# Designing a minibinder for KdpE, one replacement at a time

The target is the KDP operon transcriptional regulatory protein KdpE from Acinetobacter.

Target sequence: MPEQNVSTSSMTNVLIIDDETQIRKFLDIALRAQGYKTLLAENGQKGLEILALHGADLVILDLGLPDLDGAEVLAELRVWSHVPVIVLSVRSREEEKVKLLDAGAQ

Starting minibinder sequence: QEYEIRIREEGGNLELEAIRNGKTLSAYLDPPDDEPDEDLLRKLRRIMLIIPYVYIVYDDYQEKNGGDADLDEIDPEEIVEEVKRELQ

Predicted starting complex, target first:
Amino acid sequence: MPEQNVSTSSMTNVLIIDDETQIRKFLDIALRAQGYKTLLAENGQKGLEILALHGADLVILDLGLPDLDGAEVLAELRVWSHVPVIVLSVRSREEEKVKLLDAGAQ
Amino acid sequence: QEYEIRIREEGGNLELEAIRNGKTLSAYLDPPDDEPDEDLLRKLRRIMLIIPYVYIVYDDYQEKNGGDADLDEIDPEEIVEEVKRELQ
């Protein structure tokens, strides 16, 4: 493990892996305003490269990535990293319609 | 439609579900082998709470702009203030 300067009050660094440019920017803005540093990745491969090269204190990983299944990114990451990962999943309105019909059956 | 946010914590495991306007955001912490210290856990909980409000603000922005937002026209202070308001 490379030497780190945690005792020097460095800010917590958050890697955001999300292919949606706008949501990635919104997360970046919001987290930075809360006093965090951010690293941004537009796809799974870039996220893995950034984590390996720069490290991060935690990762926000969206499962809906274009190049890899987000679960595969997580599995690959776990081969060599113990970083905490917040995993995100967003379901479409089609899935919500199915839920509504099921709820009405009850 | 209003939004509904549920956060559940059990033994250091964090789970979140936020439902709004035909979308469901699910979030969970994939735990490391080593338990995070208390300071990191506090930050994880805080970030987990921020994320659903960012998505709510993003959804509102998308509705106002028809889903075709110009990144250079995004006002960072508007985003910050809206997220802060939701966190209160």

All structures and outcomes here are computed predictions that have not been tested experimentally.

## K84A

How would binding to the target shift if the binder took on K84A? It would probably not shift. Lys84, in the binder's second helix, only grazes the target's Gln34, and alanine makes no lasting contact, so there seems little to lose. The starting design remains the reference, the best design so far, on which each variant is built and against which it is judged.

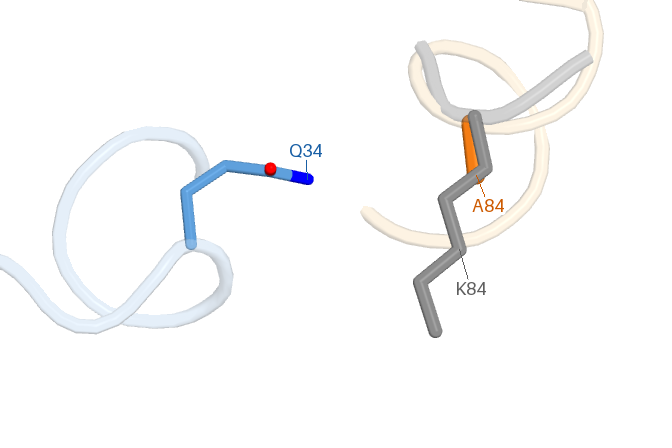
K84A near the target's Gln34, with the old side chain in gray, the new one in orange and the target in blue. Here and below, any dashes link polar atoms that lie close in one sampled model; some don't hold up in repeat predictions, and the text doesn't count them.

## D70E

Suppose we keep only variants predicted to improve binding: does D70E qualify? It doesn't; predicted binding is flat. Neither acidic side chain at this loop position holds on to the target. Elsewhere, the binder's Asp33 loses its hydrogen bond to the target's His82, at no evident cost.

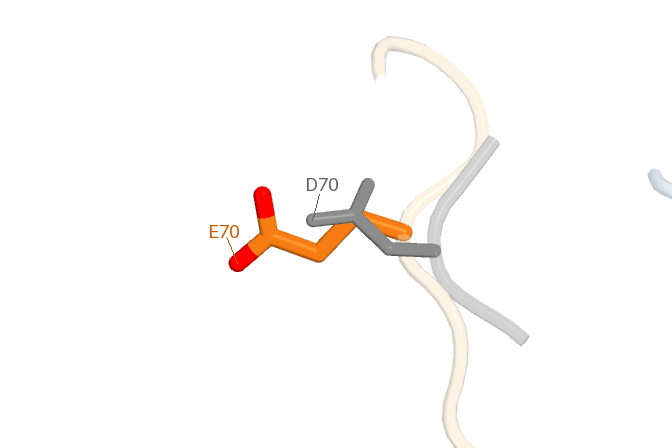
D70E, with no target residue close enough to be drawn.

## L71S

If we introduced L71S, should we expect the binder to improve? No, expect no meaningful change. The binder's Leu71 reaches from a loop to the target's Thr21, Gln22 and Lys25, whereas the small, polar serine just brushes Gln22. The binder's Tyr58 gains a hydrogen bond to the target's Glu20. That may compensate, or the leucine's contacts may simply be worth little.

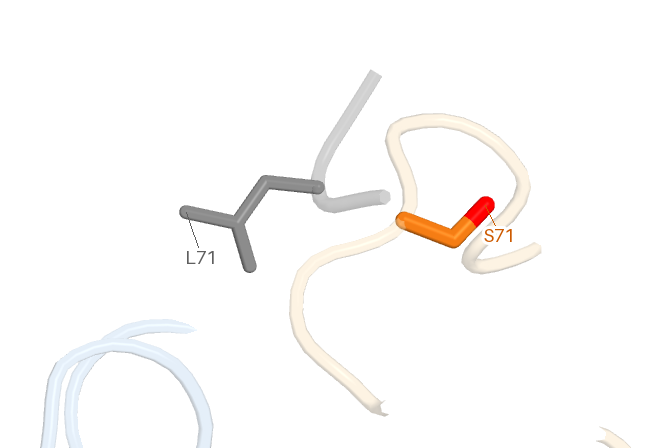
L71S, with the old binder laid onto the new pose and no target residue close enough to be drawn.

## I79K

What would I79K do to binding? It would likely weaken it. Ile79, in the binder's second helix, rests against the target's Phe26 and Ile29. Lysine keeps only a faint contact with Phe26, and the binder's Tyr61 loses its own contact with that ring. A flexible, charged side chain is probably a poor substitute for a compact hydrocarbon on this greasy patch.

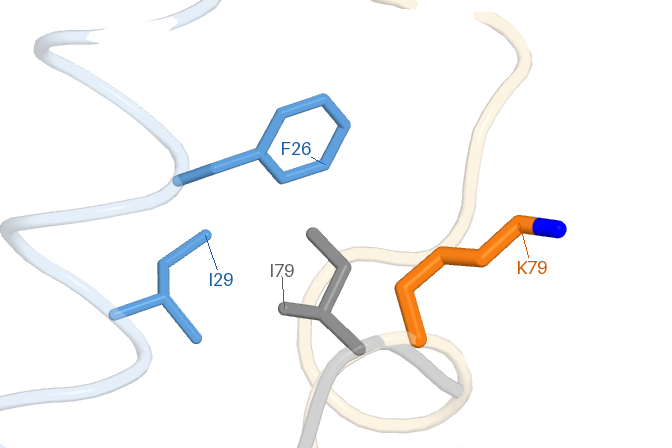
I79K beside the target's Phe26 and Ile29.

## K23R

Does K23R qualify as a predicted improvement? It doesn't; modelled binding stays level. Lys23, in the binder's third strand, skims the target's Arg91, and arginine skims both Val90 and Arg91. The replacement keeps the positive charge and forms no firm interaction.

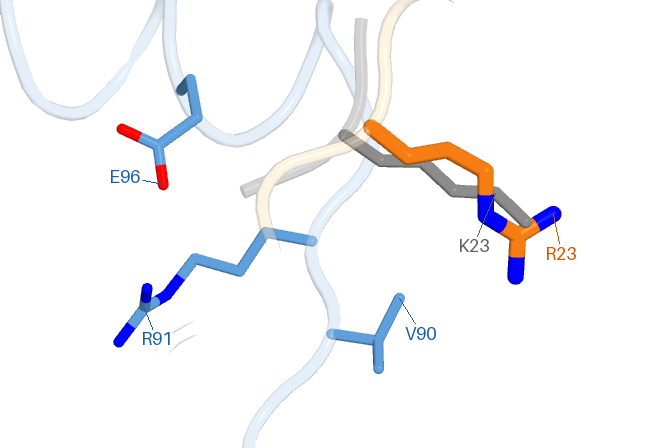
K23R near the target's Val90, Arg91 and Glu96.

## D68S

Should we expect a better binder with D68S? No, expect much the same. The binder's Asp68 sits in a loop, in marginal contact with the target's Gln22, and serine has no steady partner. Neither that contact nor the negative charge appears to matter much.

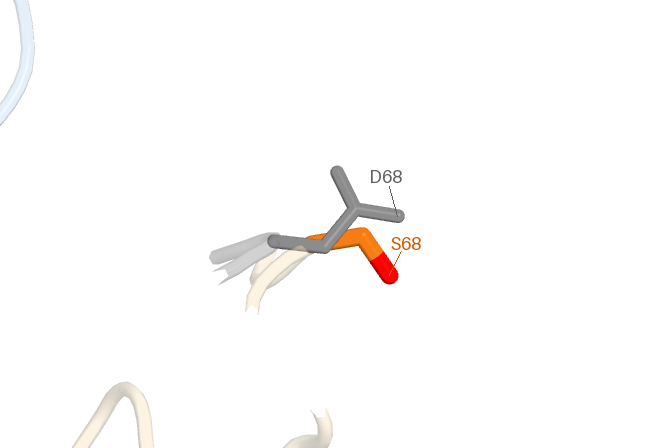
D68S, with no target residue close enough to be drawn.

## L71I

How would binding shift with L71I? It would probably stay where it is. Like leucine, isoleucine in this binder loop lies against the target's Gln22 and Lys25, but it trades Thr21 for Phe26. Reaching the aromatic ring suits a hydrophobic side chain, yet brings no predicted gain from this position.

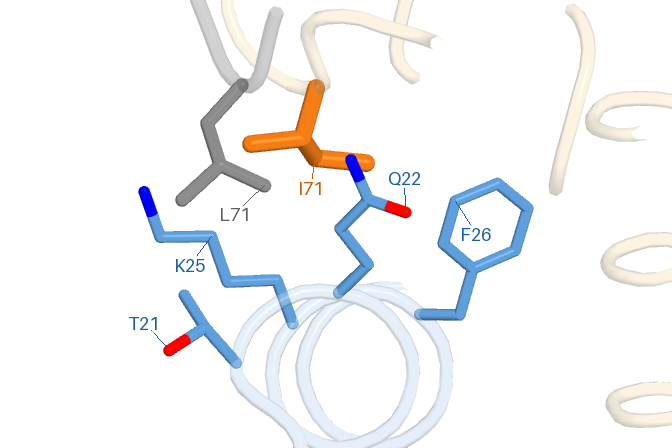
L71I among the target's Thr21, Gln22, Lys25 and Phe26.

## L71M

If only a predicted gain earns a place, does L71M earn one? It doesn't; computed binding is flat. Methionine retains the leucine's contacts with the target's Gln22 and Lys25 and lets go of Thr21. With serine, isoleucine and methionine all faring like leucine, binder position 71 looks tolerant of both size and polarity. The reference keeps Leu71.

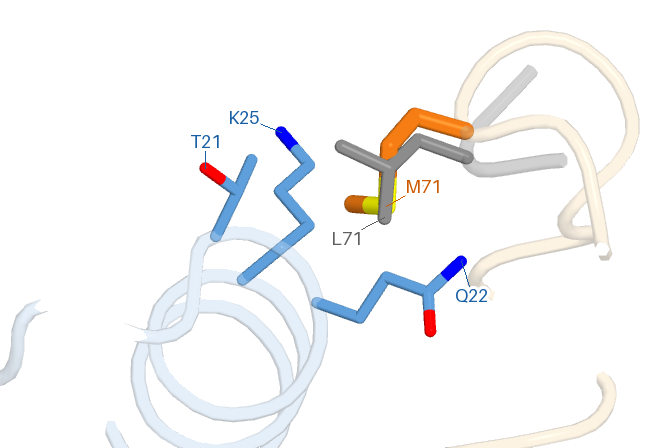
L71M beside the target's Thr21, Gln22 and Lys25.

## L44Y

If we introduced L44Y, should we expect the binder to improve? Yes, an improvement is expected. Leu44, in the binder's first helix, nestles against the target's Leu58, Pro84 and Ile86. Tyrosine keeps Leu58 and Pro84 but gives up Ile86, while the binder's Ile47 loses touch with the target's Leu31.

These contacts do not explain the gain. A broad aromatic ring may cover the nonpolar surface of Leu58 and Pro84 more fully, but that is conjecture. This variant becomes the reference, so Tyr44 is carried forward.

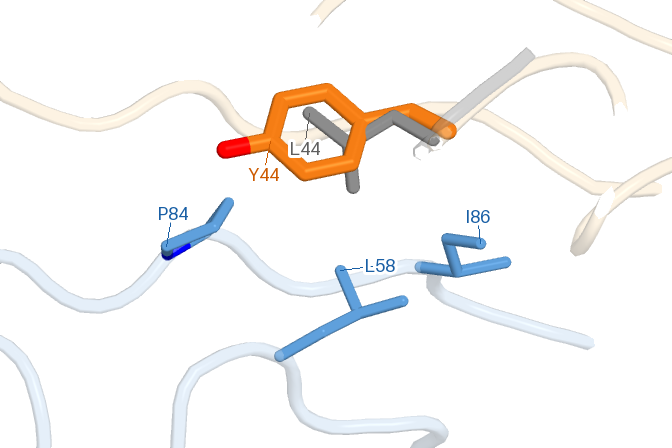
L44Y against the target's Leu58, Pro84 and Ile86.

## Y58M

How would binding shift if the binder took on Y58M? It would probably strengthen. In the reference, Tyr58 of the binder's first helix leans on the target's Gln22, Ile23 and Phe26 and hydrogen-bonds to Gln22. Methionine keeps all three neighbors without the hydrogen bond.

The surroundings adjust too. The binder's Asp72 gains a salt bridge with the target's Lys25, and its Leu25 and Ile47 gain contact with the target's Leu88 and Leu31, respectively. Meanwhile, the binder's Ile50 leaves the target's Leu31, its Val57 leaves Phe26, and its Ala69 loses a backbone hydrogen bond to Gln22. The slimmer, more flexible methionine may let the surfaces settle together better, though no single contact can take the credit. The new reference carries L44Y and Y58M.

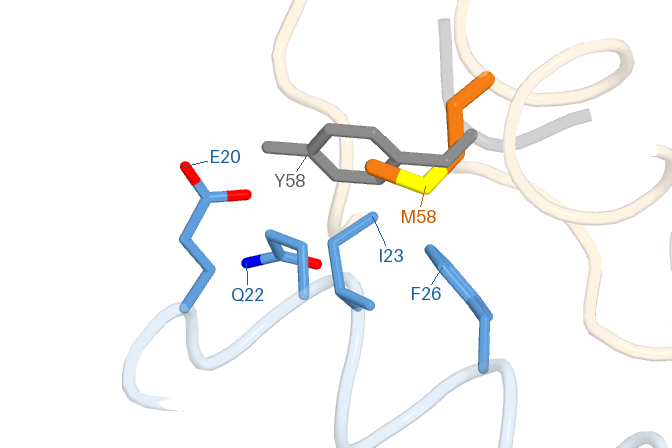
Y58M among the target's Glu20, Gln22, Ile23 and Phe26.

## P76M

We want only variants predicted to bind better, so does P76M qualify? It doesn't; predicted binding goes down. Pro76, in the binder's second helix, sits against the target's Ile29, and methionine touches both Ile29 and Phe26. The binder's Leu71 also gains contact with the target's Lys25. However, the binder's Asp72 loses its salt bridge to that lysine, and its Leu87 parts from the target's Gln34.

Proline's rigidity may help position the helix and the preceding loop, which could outweigh the extra hydrophobic contact. Pro76 stays.

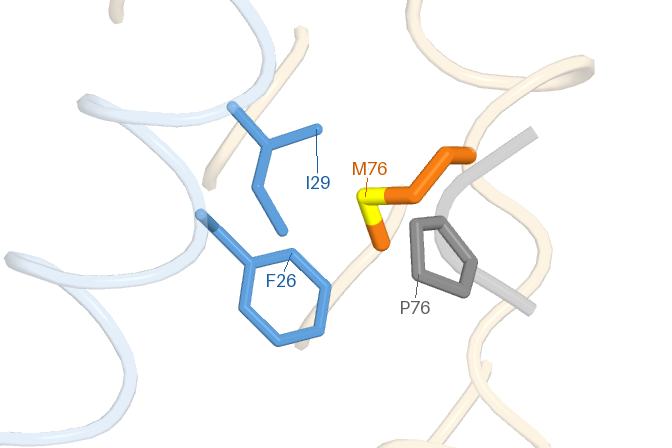
P76M beside the target's Phe26 and Ile29.

## I19V

Would we expect I19V to improve the binder? No, expect no real difference. At this position in the binder's second strand, neither isoleucine nor the smaller valine engages the target steadily, and both suit a strand. Elsewhere, the binder's Lys43 gains contact with the target's Tyr36, without noticeable benefit.

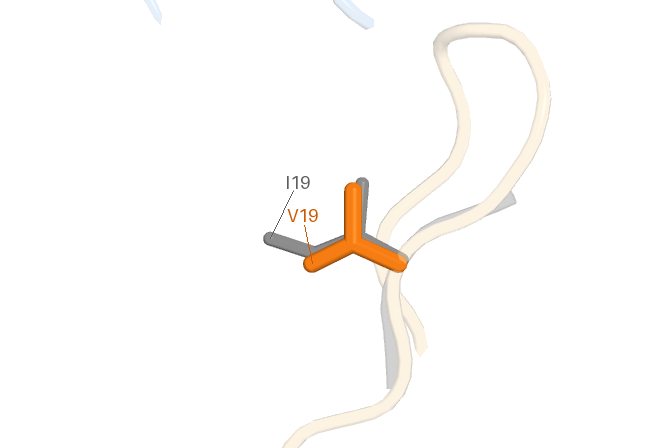
I19V, with no target residue close enough to be drawn.

## E17F

How would binding respond to E17F? It would probably not move. Glu17, in the binder's second strand, forms a salt bridge with the target's Arg91 in the starting design but has no stable partner in the current reference. Phenylalanine finds none either, which probably explains why so large a chemical change matters so little.

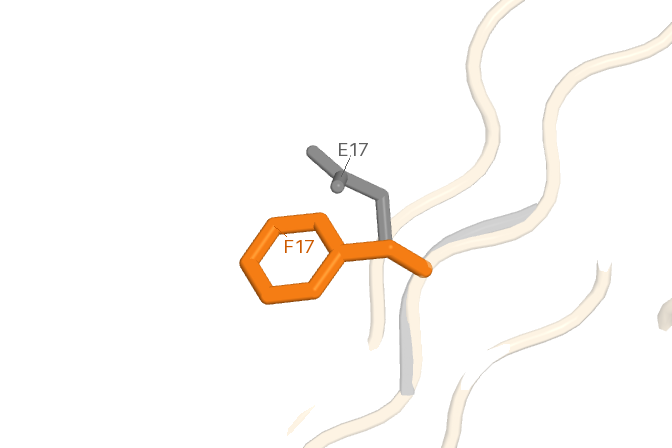
E17F, with no target residue close enough to be drawn.

## L25P

Does L25P make the cut as a predicted improvement? It doesn't; modelled binding falls. Leu25, in the binder's third strand, fits against the target's Leu88 and Val90. Proline makes only glancing contact with Leu88, Ser89 and Val90, and the binder's Met58 loses contact with the target's Gln22.

The binder residues on either side, Thr24 and Ser26, pair with the target's strand through backbone hydrogen bonds. Proline lacks an amide hydrogen and fits strand geometry poorly, so it may strain this segment as well as giving up hydrophobic contact. Leu25 stays.

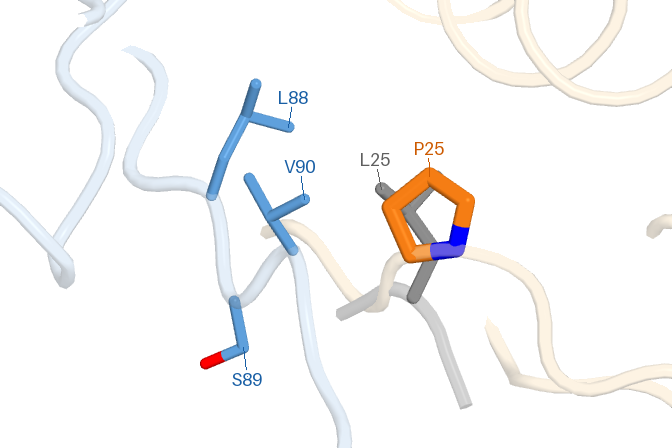
L25P near the target's Leu88, Ser89 and Val90.

## D30E

If we introduced D30E, should we expect an improvement? No, expect no meaningful change. Asp30, in the binder's third strand, touches the target's Leu74, pairs backbone to backbone with Val85, and holds Arg78 through a salt bridge and a hydrogen bond involving the backbone. Glutamate loses that last hydrogen bond, keeps the rest and adds close contact with Val85. Either acid apparently serves, perhaps because both reach the arginine.

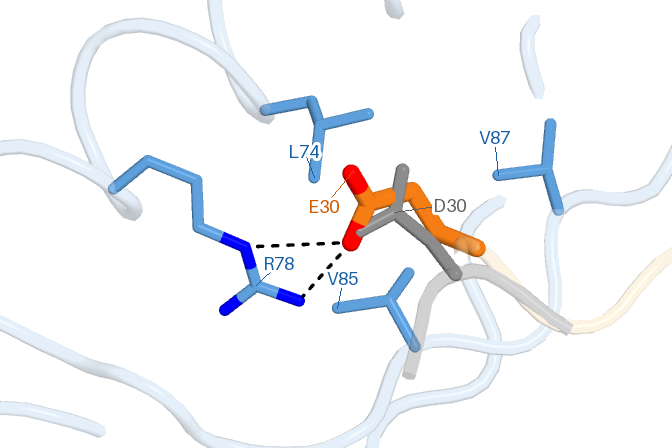
D30E among the target's Leu74, Arg78, Val85 and Val87.

## I51V

What would happen to binding with I51V? It would probably hold steady. Ile51, in the binder's first helix, meets a hydrophobic cluster formed by the target's Leu27, Ile60 and Leu88. The shorter valine no longer reaches Ile60, and the binder's Leu25 loses contact with the target's Leu88. Valine is still branched and nonpolar, which may be enough here.

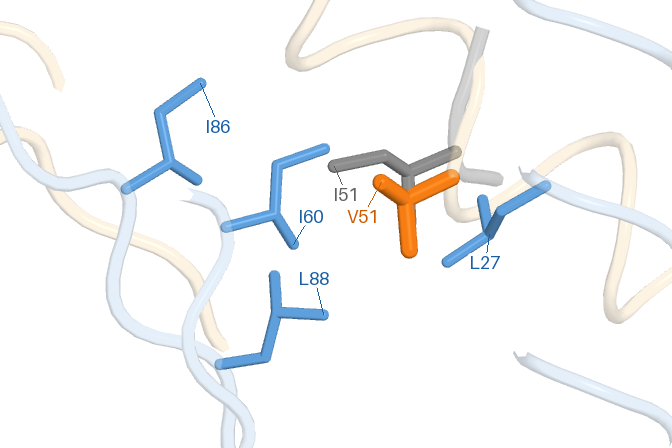
I51V against the target's Leu27, Ile60, Ile86 and Leu88.

## L87W

With predicted improvement as the bar, does L87W clear it? It doesn't; computed binding drops. Leu87, late in the binder's second helix, lies against the target's Gln34. Tryptophan does too, but the binder's Arg46 loses its hydrogen bond to that glutamine. The bulky ring may crowd this polar contact while finding no new partner of its own. Leu87 stays.

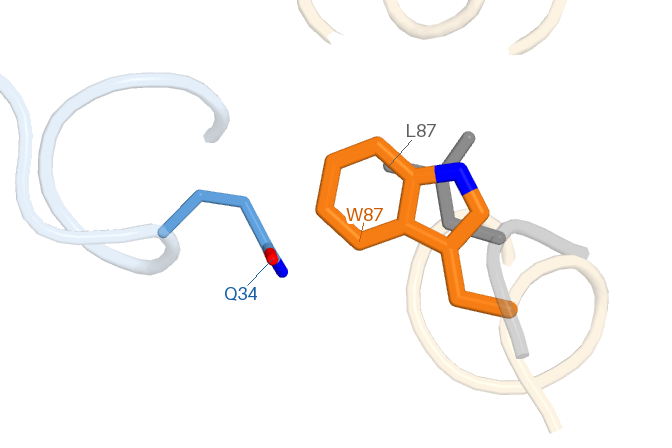
L87W beside the target's Gln34.

## S26T

Should we expect S26T to give a better binder? No, expect about the same. Ser26, in the binder's third strand, hydrogen-bonds backbone to backbone with the target's Ser89, and threonine does likewise. The added methyl group seems to leave the pairing undisturbed. The binder's Met58 loses contact with the target's Gln22, as it does with L25P, suggesting that this loss alone does not explain that variant's decline.

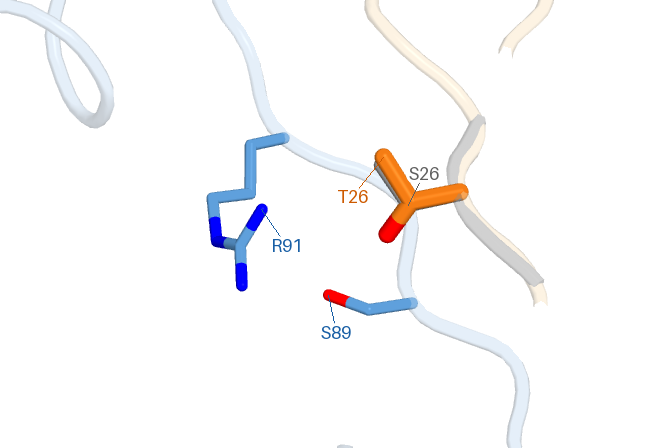
S26T near the target's Ser89 and Arg91.

## T24A

How would binding shift if the binder took on T24A? It would probably not shift. Thr24, in the binder's third strand, pairs with the target's Arg91 through a hydrogen bond between backbones. Alanine preserves that bond and adds a contact with the target's Glu96. The position appears to contribute mainly through its main chain.

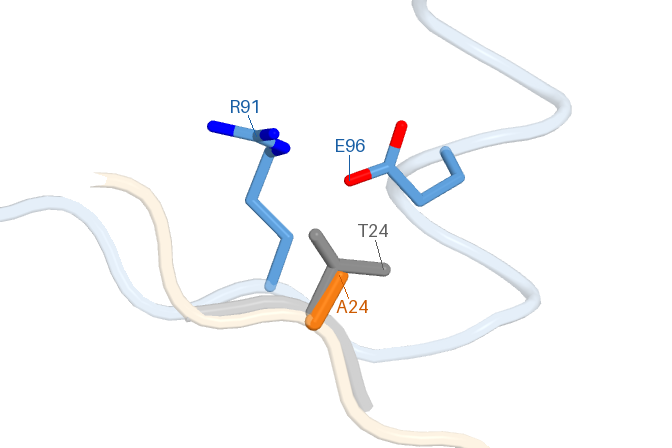
T24A near the target's Arg91 and Glu96.

## The resulting design

The best design overall carries L44Y and Y58M. It is predicted to bind better than the starting design, and its interface is modelled with confidence.

Final sequence: QEYEIRIREEGGNLELEAIRNGKTLSAYLDPPDDEPDEDLLRKYRRIMLIIPYVYIVMDDYQEKNGGDADLDEIDPEEIVEEVKRELQ

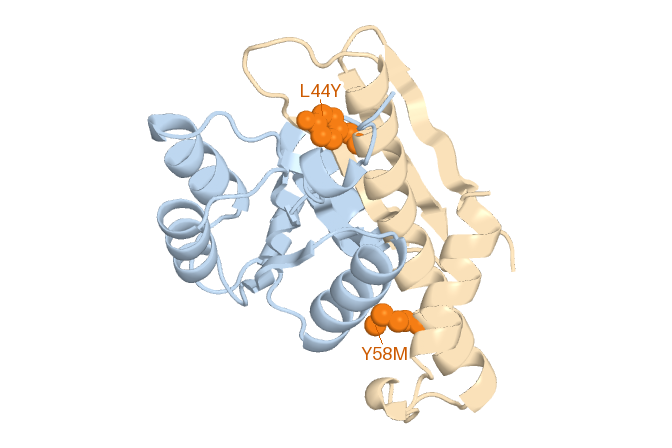
The whole final complex, with the target in pale blue, the binder in pale orange and the side chains that differ from the start as orange spheres.

## What KdpE wants from a binder

The predictions favor a binder strand running alongside the target's own, with binder positions 24, 26, 28 and 30 making backbone hydrogen bonds to the target's Arg91, Ser89, Val87 and Val85. Modest side-chain changes are tolerated at 24 and 26, and either acid at 30 can meet the target's Arg78. At 25, leucine against the target's Leu88 and Val90 is favored over proline.

They also favor nonpolar coverage from the binder's first helix: tyrosine at 44 over the target's Leu58 and Pro84, isoleucine or valine at 51 against Leu27 and Leu88, and methionine at 58 beside Gln22, Ile23 and Phe26. The binder's Ile47, Met48, Val54 and Tyr55 fill out this face, though they are untested. In the second helix, the favored choices are proline at 76 against the target's Ile29, hydrophobic isoleucine at 79 against Phe26, and leucine at 87 beside Gln34.

The replacements tried at binder positions 17, 19, 23, 68, 70, 71 and 84 make little predicted difference. The predictions argue against proline in the pairing strand, lysine at 79, methionine in place of Pro76 and tryptophan at 87. The last two coincide with the loss of polar links to the target's Lys25 and Gln34, so a larger side chain is best judged by what happens to its neighbors as well as by what it touches.